Biochemist: How does a small protein hold on to a surface that mixes greasy side chains with charges and backbone groups that water already satisfies? Our target is a DUF3343 domain-containing protein from Intestinibacter.

Target sequence: MNEMYIISFNSTHQAIKCDKVFGKNEMDYAVLPTPREITQSCGISIKFSIENIDNVKEIIDENQIEYKGMYKIFKQDGKKQVEEIN

Starting minibinder, 94 residues: GEEEEEAVEVVKEYFEQFGDDDDEEDEGLVVKTDKGRFYLFNVDEVLGEDESEEAKDSREFLRYLLKEKGVTVFLIARKKGVVRLVKPVEIELQ

Predicted complex (target, then binder):
């Protein structure tokens, strides 16, 4: 089942901070436009691998990165679905 | 070249796996840094006339990349299943 996990942010400043931190720590991530389904959010999101979620959360906490939420994105019956995770 | 093919594949993989089936025409702006990392932006948000807060955020993020990292920028278009590379561009955002 194809699925994607992203971090959304309340501001571009926090998204930039996350990019710098994840890059410096050589994390496995990608930077993408925020899905339309996620409103009231910075237009830039960061994709991560779910198997790394504990490390992702640890790095975010250690560097005091503020984020809006983490989301799972997948298709069900051909339609994109977005679910907030922890 | 090889960089251009990689940029095209980034756009193709993103829209093939997670794009909306109703969106048959899309454009992607791919930014590649000196470290080889790729960043994807919606073209209408960063180069077009979209005035939403999301577009402003995307332009601000792109501005950060252009200012602080050595980058190569690719414009990729997808229309009815055809993906084509435009060319590397130098852009400056206000």
């Amino acid at each position: 089942m194809n699925e994607m996990y992203i971090i959304s942010f309340n501001s571009t400043h926090q998204a930039i901070k996350c990019d710098k931190v994840f890059g410096k720590n050589e994390m496995d991530y990608a930077v993408l436009p925020t899905p339309r389904e996620i409103t009231q959010s910075c237009g830039i999101s960061i994709k991560f691998s779910i198997e790394n979620i504990d490390n992702v959360k640890e790095i975010i906490d250690e560097n005091q990165i503020e984020y809006k939420g983490m989301y799972k994105i997948f298709k069900q019956d051909g339609k994109k679905q977005v679910e907030e995770i922890n | 070249g090889e960089e251009e093919e990689e940029a095209v594949e980034v756009v193709k993989e993103y829209f093939e796996q997670f794009g909306d089936d109703d969106d048959e025409e899309d454009e992607g702006l791919v930014v590649k840094t000196d470290k080889g990392r790729f960043y994807l932006f919606n073209v209408d948000e960063v180069l077009g006339e979209d005035e939403s807060e999301e577009a402003k955020d995307s332009r601000e993020f792109l501005r950060y990349l252009l200012k602080e990292k050595g980058v190569t920028v690719f414009l990729i278009a997808r229309k009815k299943g055809v993906v084509r590379l435009v060319k590397p561009v130098e852009i400056e955002l206000q």

Structural biologist: Bear in mind that every structure and binding outcome here is computed, with none measured experimentally.

Biochemist: The binder's Phe18 touches target Met4, and its Phe61, in helix 3, lies against target Thr12, Ala15, Ile16, Asp19, Val31 and Ile44. Would Phe18Tyr + Phe61Arg strengthen the grip?

Structural biologist: No, the predicted grip is far weaker, and the variant has no reliable placement. Forcing a charge into that mostly nonpolar patch is the likelier cause, though the swaps aren't separated.

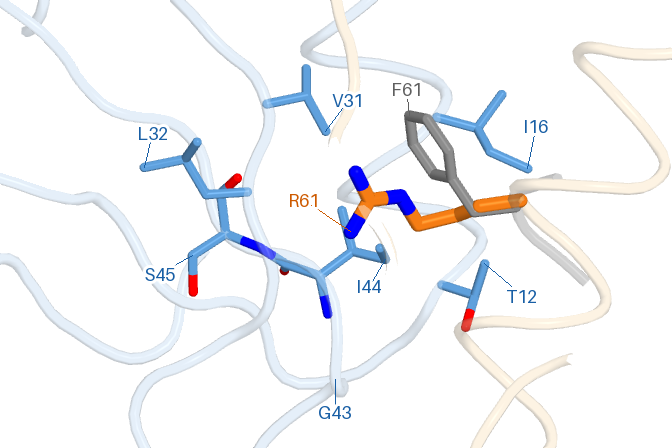
Phe61Arg laid onto the earlier pose near target Thr12, Ile16, Val31 and Ile44, with the old side chain gray, the new orange and target residues blue. In every panel, a dashed line is a polar contact in that particular model; only those that persist from model to model count as bonds in the text.

Biochemist: Binder Gln17 grazes target Asn2 and Lys75, while binder Val10 and Thr33 make no steady contact. Val10Phe + Gln17Phe + Thr33Asp would impair recognition. True?

Structural biologist: Not true; predicted recognition improves, so this becomes the parent sequence, which further swaps build on. From helix 1, Phe10 covers target Ala30 and Leu32, and Phe17 reaches target Asn2, Glu3, Met4, Ile73 and Phe74. Asp33 stays off the interface. The rings probably help by burying nonpolar surface.

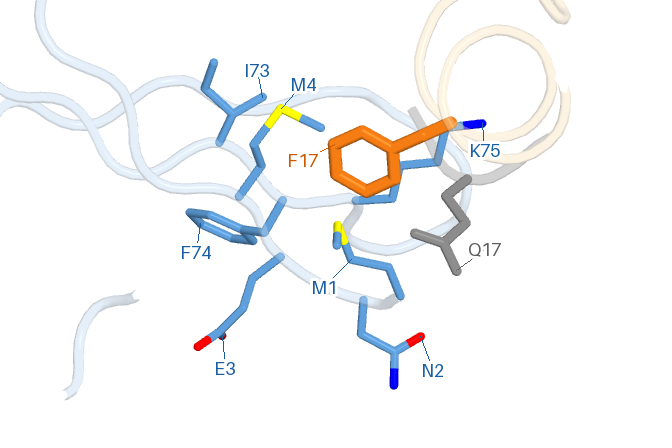
Gln17Phe beside target Asn2, Glu3, Met4, Ile73 and Phe74.

Biochemist: Binder Tyr64 rests on target Ile16, Asp19 and Lys20, hydrogen-bonding to the aspartate, and binder Glu68 pairs with that lysine. Does Tyr64Asp + Glu68Trp push affinity up or down?

Structural biologist: Down, in the prediction. Asp64 only brushes target Ile16, and Trp68 finds no lasting partner. Losing the ring's packing, its hydrogen bond and the salt bridge together plausibly explains it.

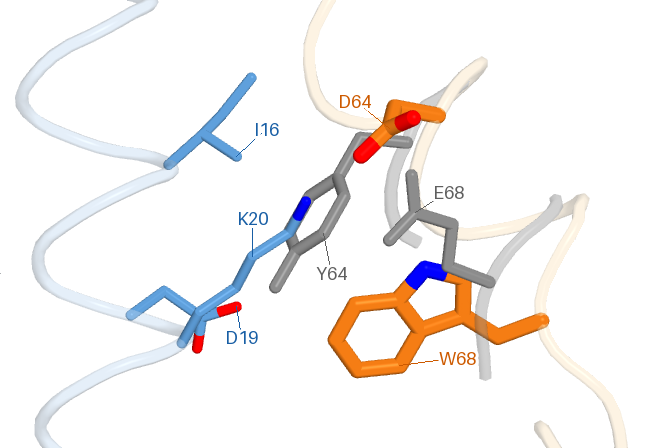
Tyr64Asp + Glu68Trp near target Ile16, Asp19 and Lys20.

Biochemist: Binder Tyr14 touches target Leu32, and binder Asn42 just reaches target Pro33. Would Tyr14Asn + Asn42Phe tighten the hold?

Structural biologist: Yes, modelled binding strengthens, and both swaps are kept. Asn14 touches target Met4 and Leu32 and hydrogen-bonds to target Lys47, while Phe42 settles against the proline. Either the polar bond or the ring packing could be responsible.

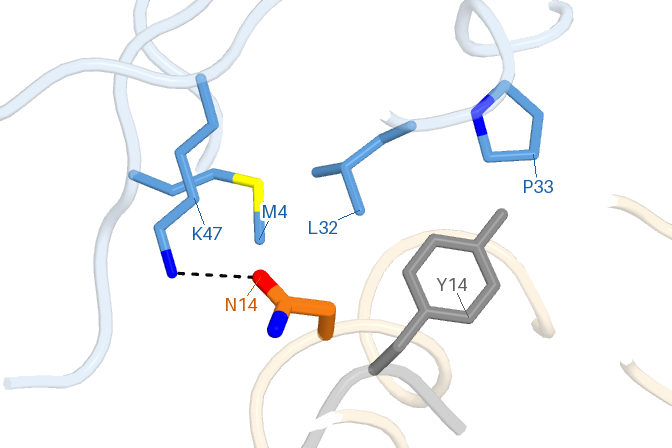
Tyr14Asn among target Met4, Leu32, Pro33 and Lys47.

Biochemist: Binder Phe18 now contacts target Met4, Leu32, Pro33 and Pro35. Binder Arg37 meets target Gly23 and Tyr29, and binder Leu40 lies along target Val31 to Pro33. Is it true that Phe18Val + Arg37Lys + Leu40Met would impair recognition?

Structural biologist: Not true; computed recognition holds steady, and the parent sequence stays. Val18 retains target Leu32 and Pro35, Lys37 still reaches target Tyr29, and Met40 preserves the backbone pairing with target Val31, which apparently suffices.

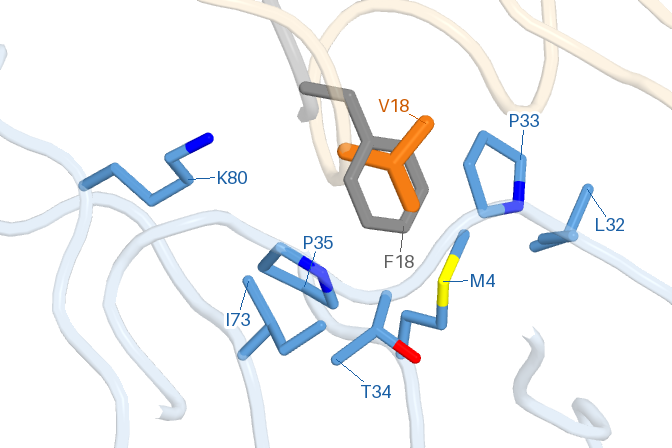
Phe18Val near target Met4, Leu32, Pro33 and Pro35.

Biochemist: Binder Tyr39 and Tyr64 both hydrogen-bond to target Asp19, and binder Glu54 touches target Gly43. Which way would Tyr39Arg + Glu54Ile + Tyr64Met move affinity?

Structural biologist: Sharply down, as modelled. Arg39 forms a salt bridge with the aspartate and Ile54 still touches the glycine, but Met64 keeps only target Ile16, and neighboring packing on target Thr12 and Ile44 thins. A new charge pair seemingly cannot repay those losses.

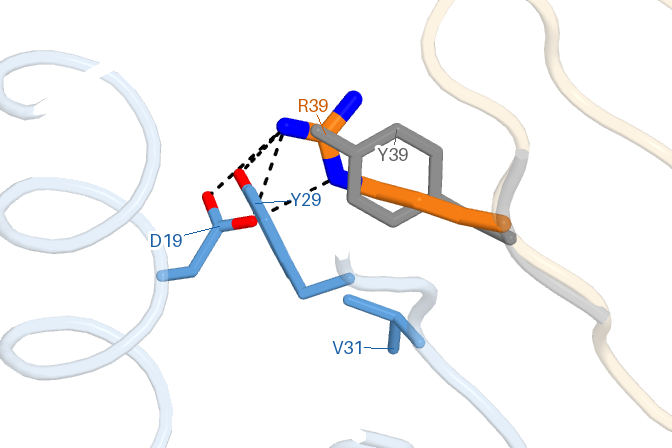
Tyr39Arg with target Asp19, Tyr29 and Val31.

Biochemist: Thr72 and Pro88, in binder strands 3 and 4, have no steady target partners. Would Thr72Val + Pro88Arg strengthen binding?

Structural biologist: Yes, predicted binding strengthens, and both join the parent sequence. Neither new residue engages the target, so contacts don't explain it. Perhaps they suit the strands better, since valine favors that shape and proline often disrupts it.

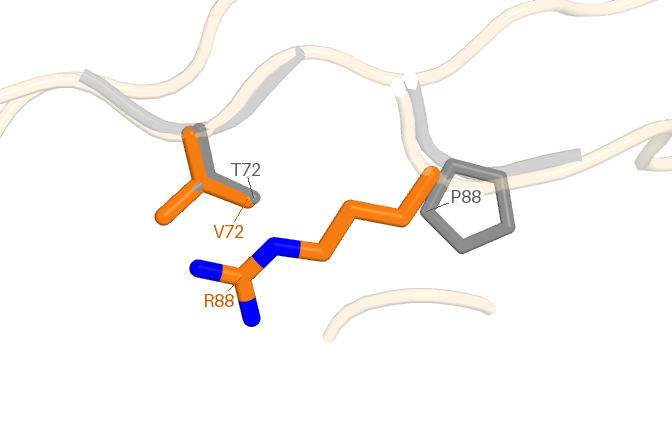
Thr72Val + Pro88Arg, with no target residue close enough to draw.

Biochemist: Binder Tyr64 still sits on target Ile16, Asp19 and Lys20, and binder Lys69 pairs with that aspartate. Tyr64Asp + Lys69Arg would impair recognition. True?

Structural biologist: True, recognition is expected to suffer. Arg69 keeps the salt bridge, and Asp64 touches the isoleucine and pairs with target Lys20, but the tyrosine's hydrogen bond is gone. Both variants carrying Asp64 fall behind, suggesting that a short acid poorly replaces this ring.

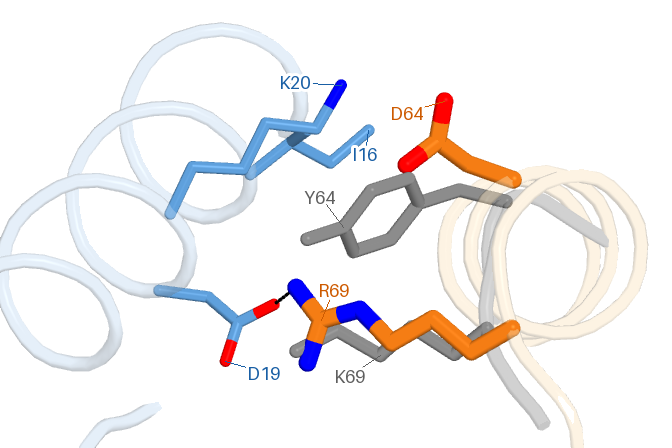
Tyr64Asp + Lys69Arg beside target Ile16, Asp19 and Lys20.

Biochemist: The binder's Glu2, in helix 1, and Gly19, in a loop, lack stable target contacts. What's your view of Glu2Lys + Gly19Val: affinity up or down?

Structural biologist: Neither, the prediction suggests, and they aren't kept. Neither new side chain finds the target, and losing a salt bridge between binder Glu16 and target Lys75 appears to cost little.

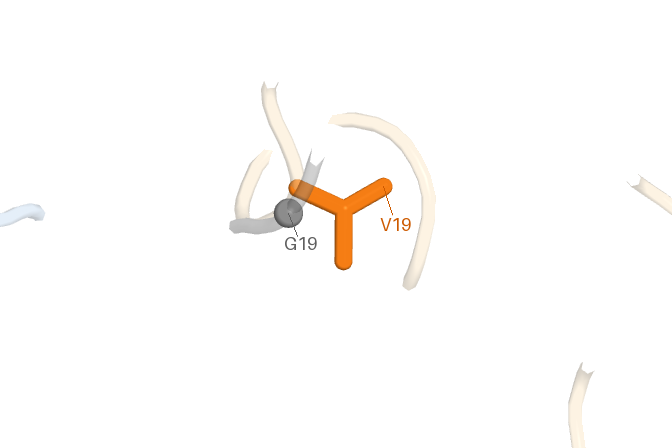
Gly19Val, with no target residue within drawing range.

Biochemist: Binder Phe15, Val43 and Glu90 also lie off the interface. Would Phe15Tyr + Val43Ala + Glu90Lys improve the grip?

Structural biologist: No, computed binding stays roughly where it was, so the parent sequence stands. The replacements remain out of contact, which is probably why.

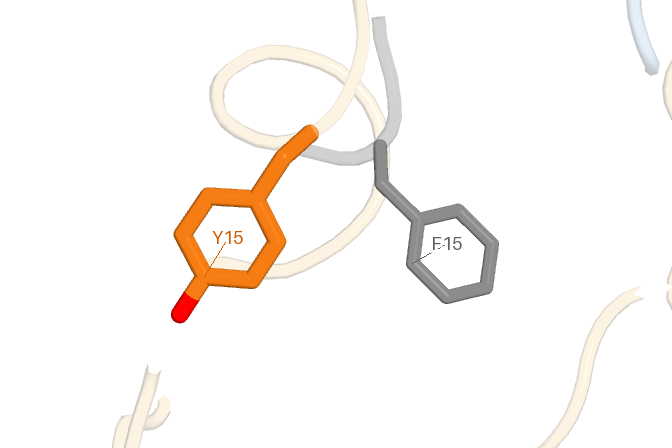
Phe15Tyr, with no target residue near enough to show.

Biochemist: Binder Glu16 pairs with target Lys75, binder Phe17 covers target Glu3, Met4, Ile73 and Phe74, and binder Phe61 fills the patch around target Ile16. Glu16Phe + Phe17Asp + Phe61Leu would harm recognition. Is that so?

Structural biologist: It is; predicted recognition is severely impaired. The binder shifts, with Phe16 taking over target Met4 and Ile73 while Asp17 disengages. Leu61 reaches only target Ile16 and Ile44. Disturbing two aromatic anchors at once is the likely trouble.

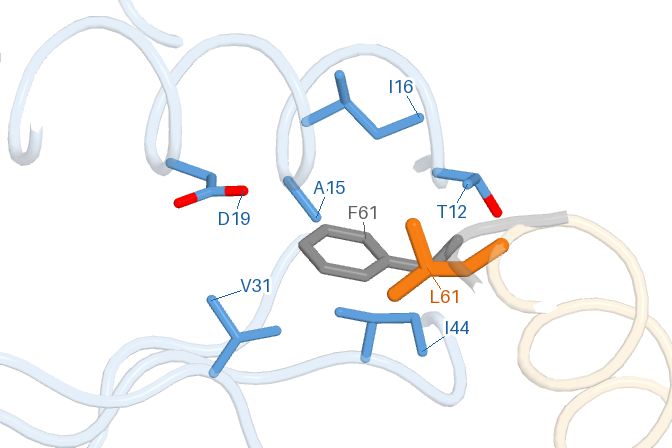
Phe61Leu among target Thr12, Ala15, Ile16, Asp19, Val31 and Ile44.

Biochemist: Take binder Phe17 again, with binder Phe42 on target Pro33 and binder Lys69 paired to target Asp19. Does Phe17Asn + Phe42Pro + Lys69Tyr raise or lower affinity?

Structural biologist: It greatly lowers modelled affinity. Asn17 holds only target Met4, and Tyr69 gives up the salt bridge. Pro42 still touches target Pro33 but may distort binder strand 2. No single swap can be blamed.

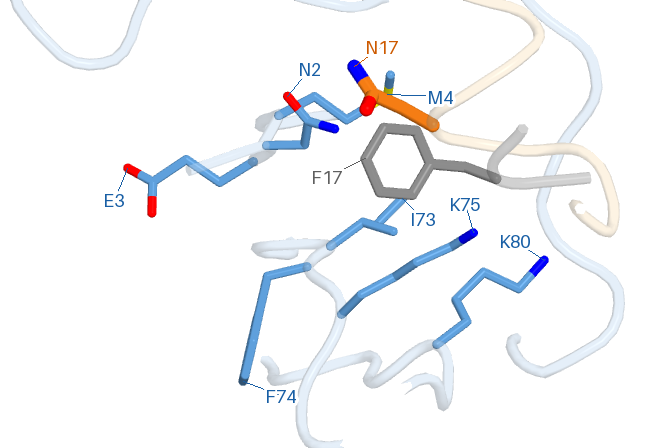
Phe17Asn near target Glu3, Met4, Ile73 and Phe74.

Biochemist: Binder Asn14 bonds to target Lys47, binder Arg37 bonds to the backbone of target Gly23, and binder Phe17 occupies its usual patch. Would Asn14Tyr + Phe17Asn + Arg37Asn strengthen the hold?

Structural biologist: No, expected binding is about level, and the parent sequence remains. Tyr14 lies on target Leu32 and Pro33, Asn17 bonds to the backbone of target Glu3, and Asn37 bonds to target Tyr29. Binder Glu13 also pairs with target Lys47. These gains may offset the lost phenylalanine.

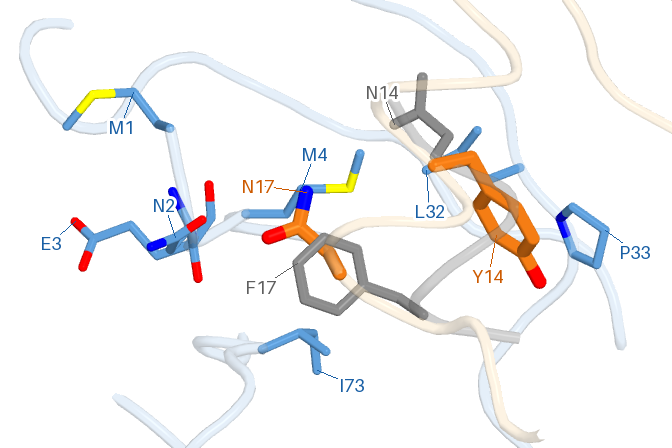
Asn14Tyr + Phe17Asn beside target Glu3, Met4, Leu32 and Pro33.

Biochemist: The binder's Gly28, Glu45 and Lys80 have no persistent target contacts. Gly28Val + Glu45Tyr + Lys80Asn would impair recognition. True?

Structural biologist: Not true; computed recognition improves, and this becomes the parent sequence. None of the new residues engages the target, but binder Asp20 gains a salt bridge to target Arg36, and binder Gly19 a backbone hydrogen bond to the target's own Lys80. The benefit may be indirect, through the binder's fold.

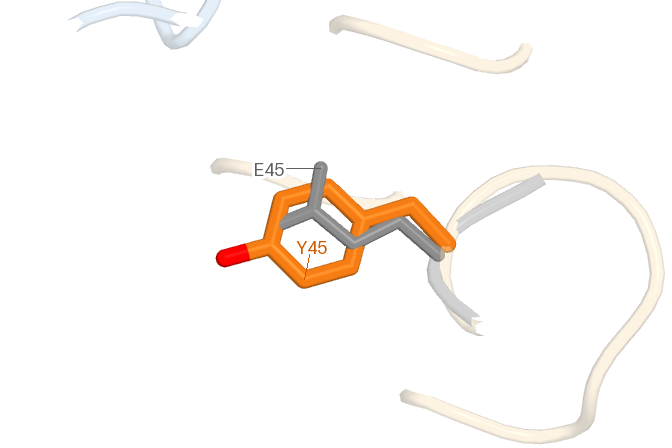
Glu45Tyr, with no target residue close enough to appear.

Biochemist: Binder Phe38 pairs its backbone with target Val31, and binder Leu65 skims target Asp19. Would you expect Phe38Asn + Leu65Phe to send affinity up or down?

Structural biologist: Far down, by prediction. Asn38 keeps the backbone bond and Phe65 makes no steady contact, so the interface offers little explanation. The binder's internal packing might be upset.

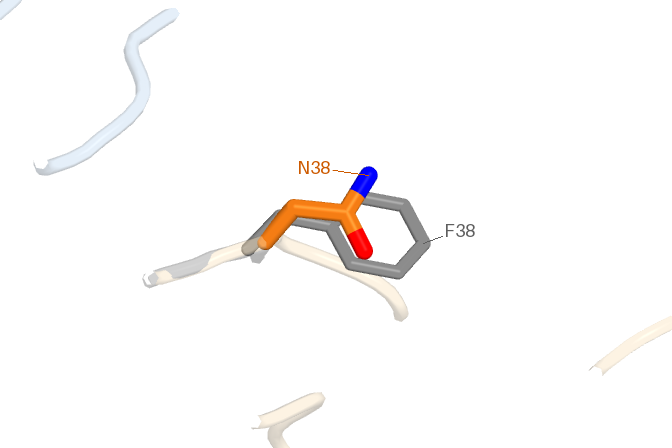
Phe38Asn, with no target residue near enough to draw.

Biochemist: Binder Phe17 now touches target Asn2, Glu3, Met4 and Ile73, while binder Tyr39 contacts target Val31 and hydrogen-bonds to target Asp19. Would Phe17Asn + Tyr39Phe strengthen the grip?

Structural biologist: No, the modelled grip weakens. Asn17 makes only glancing contacts, and Phe39 keeps the valine but loses the aspartate. Since another variant tolerates Asn17, the missing hydroxyl may matter, though Asn17 also lacks the compensating bonds seen there.

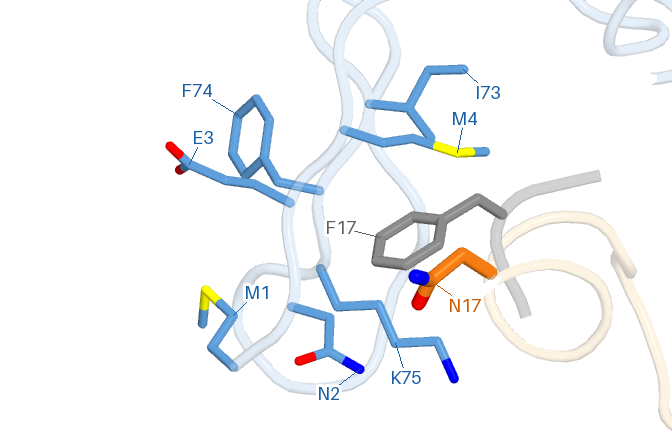
Phe17Asn with target Asn2, Glu3, Met4, Ile73 and Lys75.

Biochemist: Which design comes out best overall?

Structural biologist: The one carrying Val10Phe + Tyr14Asn + Gln17Phe + Gly28Val + Thr33Asp + Asn42Phe + Glu45Tyr + Thr72Val + Lys80Asn + Pro88Arg. It is predicted to bind far better than the start, with a confidently modelled interface.

Its sequence: GEEEEEAVEFVKENFEFFGDDDDEEDEVLVVKDDKGRFYLFFVDYVLGEDESEEAKDSREFLRYLLKEKGVVVFLIARKNGVVRLVKRVEIELQ

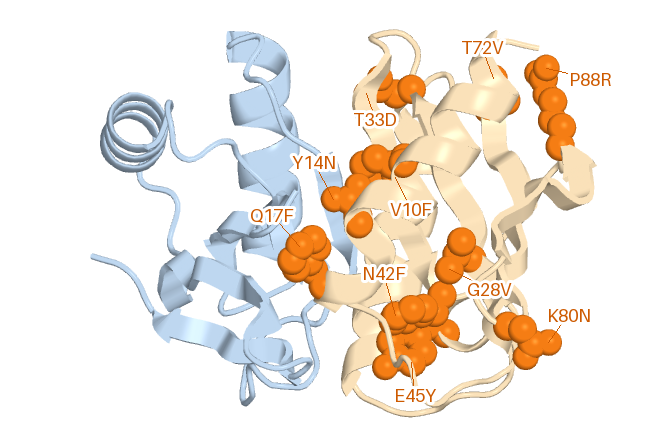
The whole final complex, with the target pale blue, the binder pale orange and side chains that differ from the start as orange spheres.

Biochemist: So what does this target want from a binder?

Structural biologist: The predictions favor a paired strand flanked by aromatic packing. Binder positions 38 and 40 make backbone bonds to target Val31, while binder Phe10, Phe18, Leu40 and Phe42 cover the target's Ala30, Leu32 and Pro33. Other nonpolar residues appear acceptable at 18 and 40.

On one flank, they favor binder Phe17 over target Met4 and Ile73, with binder Asn14 reaching target Lys47. On the other, they favor binder Phe61 against target Ile16, Val31 and Ile44, and binder Tyr39, Tyr64 and Lys69 offering two hydroxyls and a positive charge to target Asp19.

They argue against charging or shrinking binder position 61, replacing those tyrosines, or putting Asn38 or Pro42 into the pairing strand, though each warning comes from combined swaps. Positions away from the interface also deserve attention, since changes there can improve predicted binding.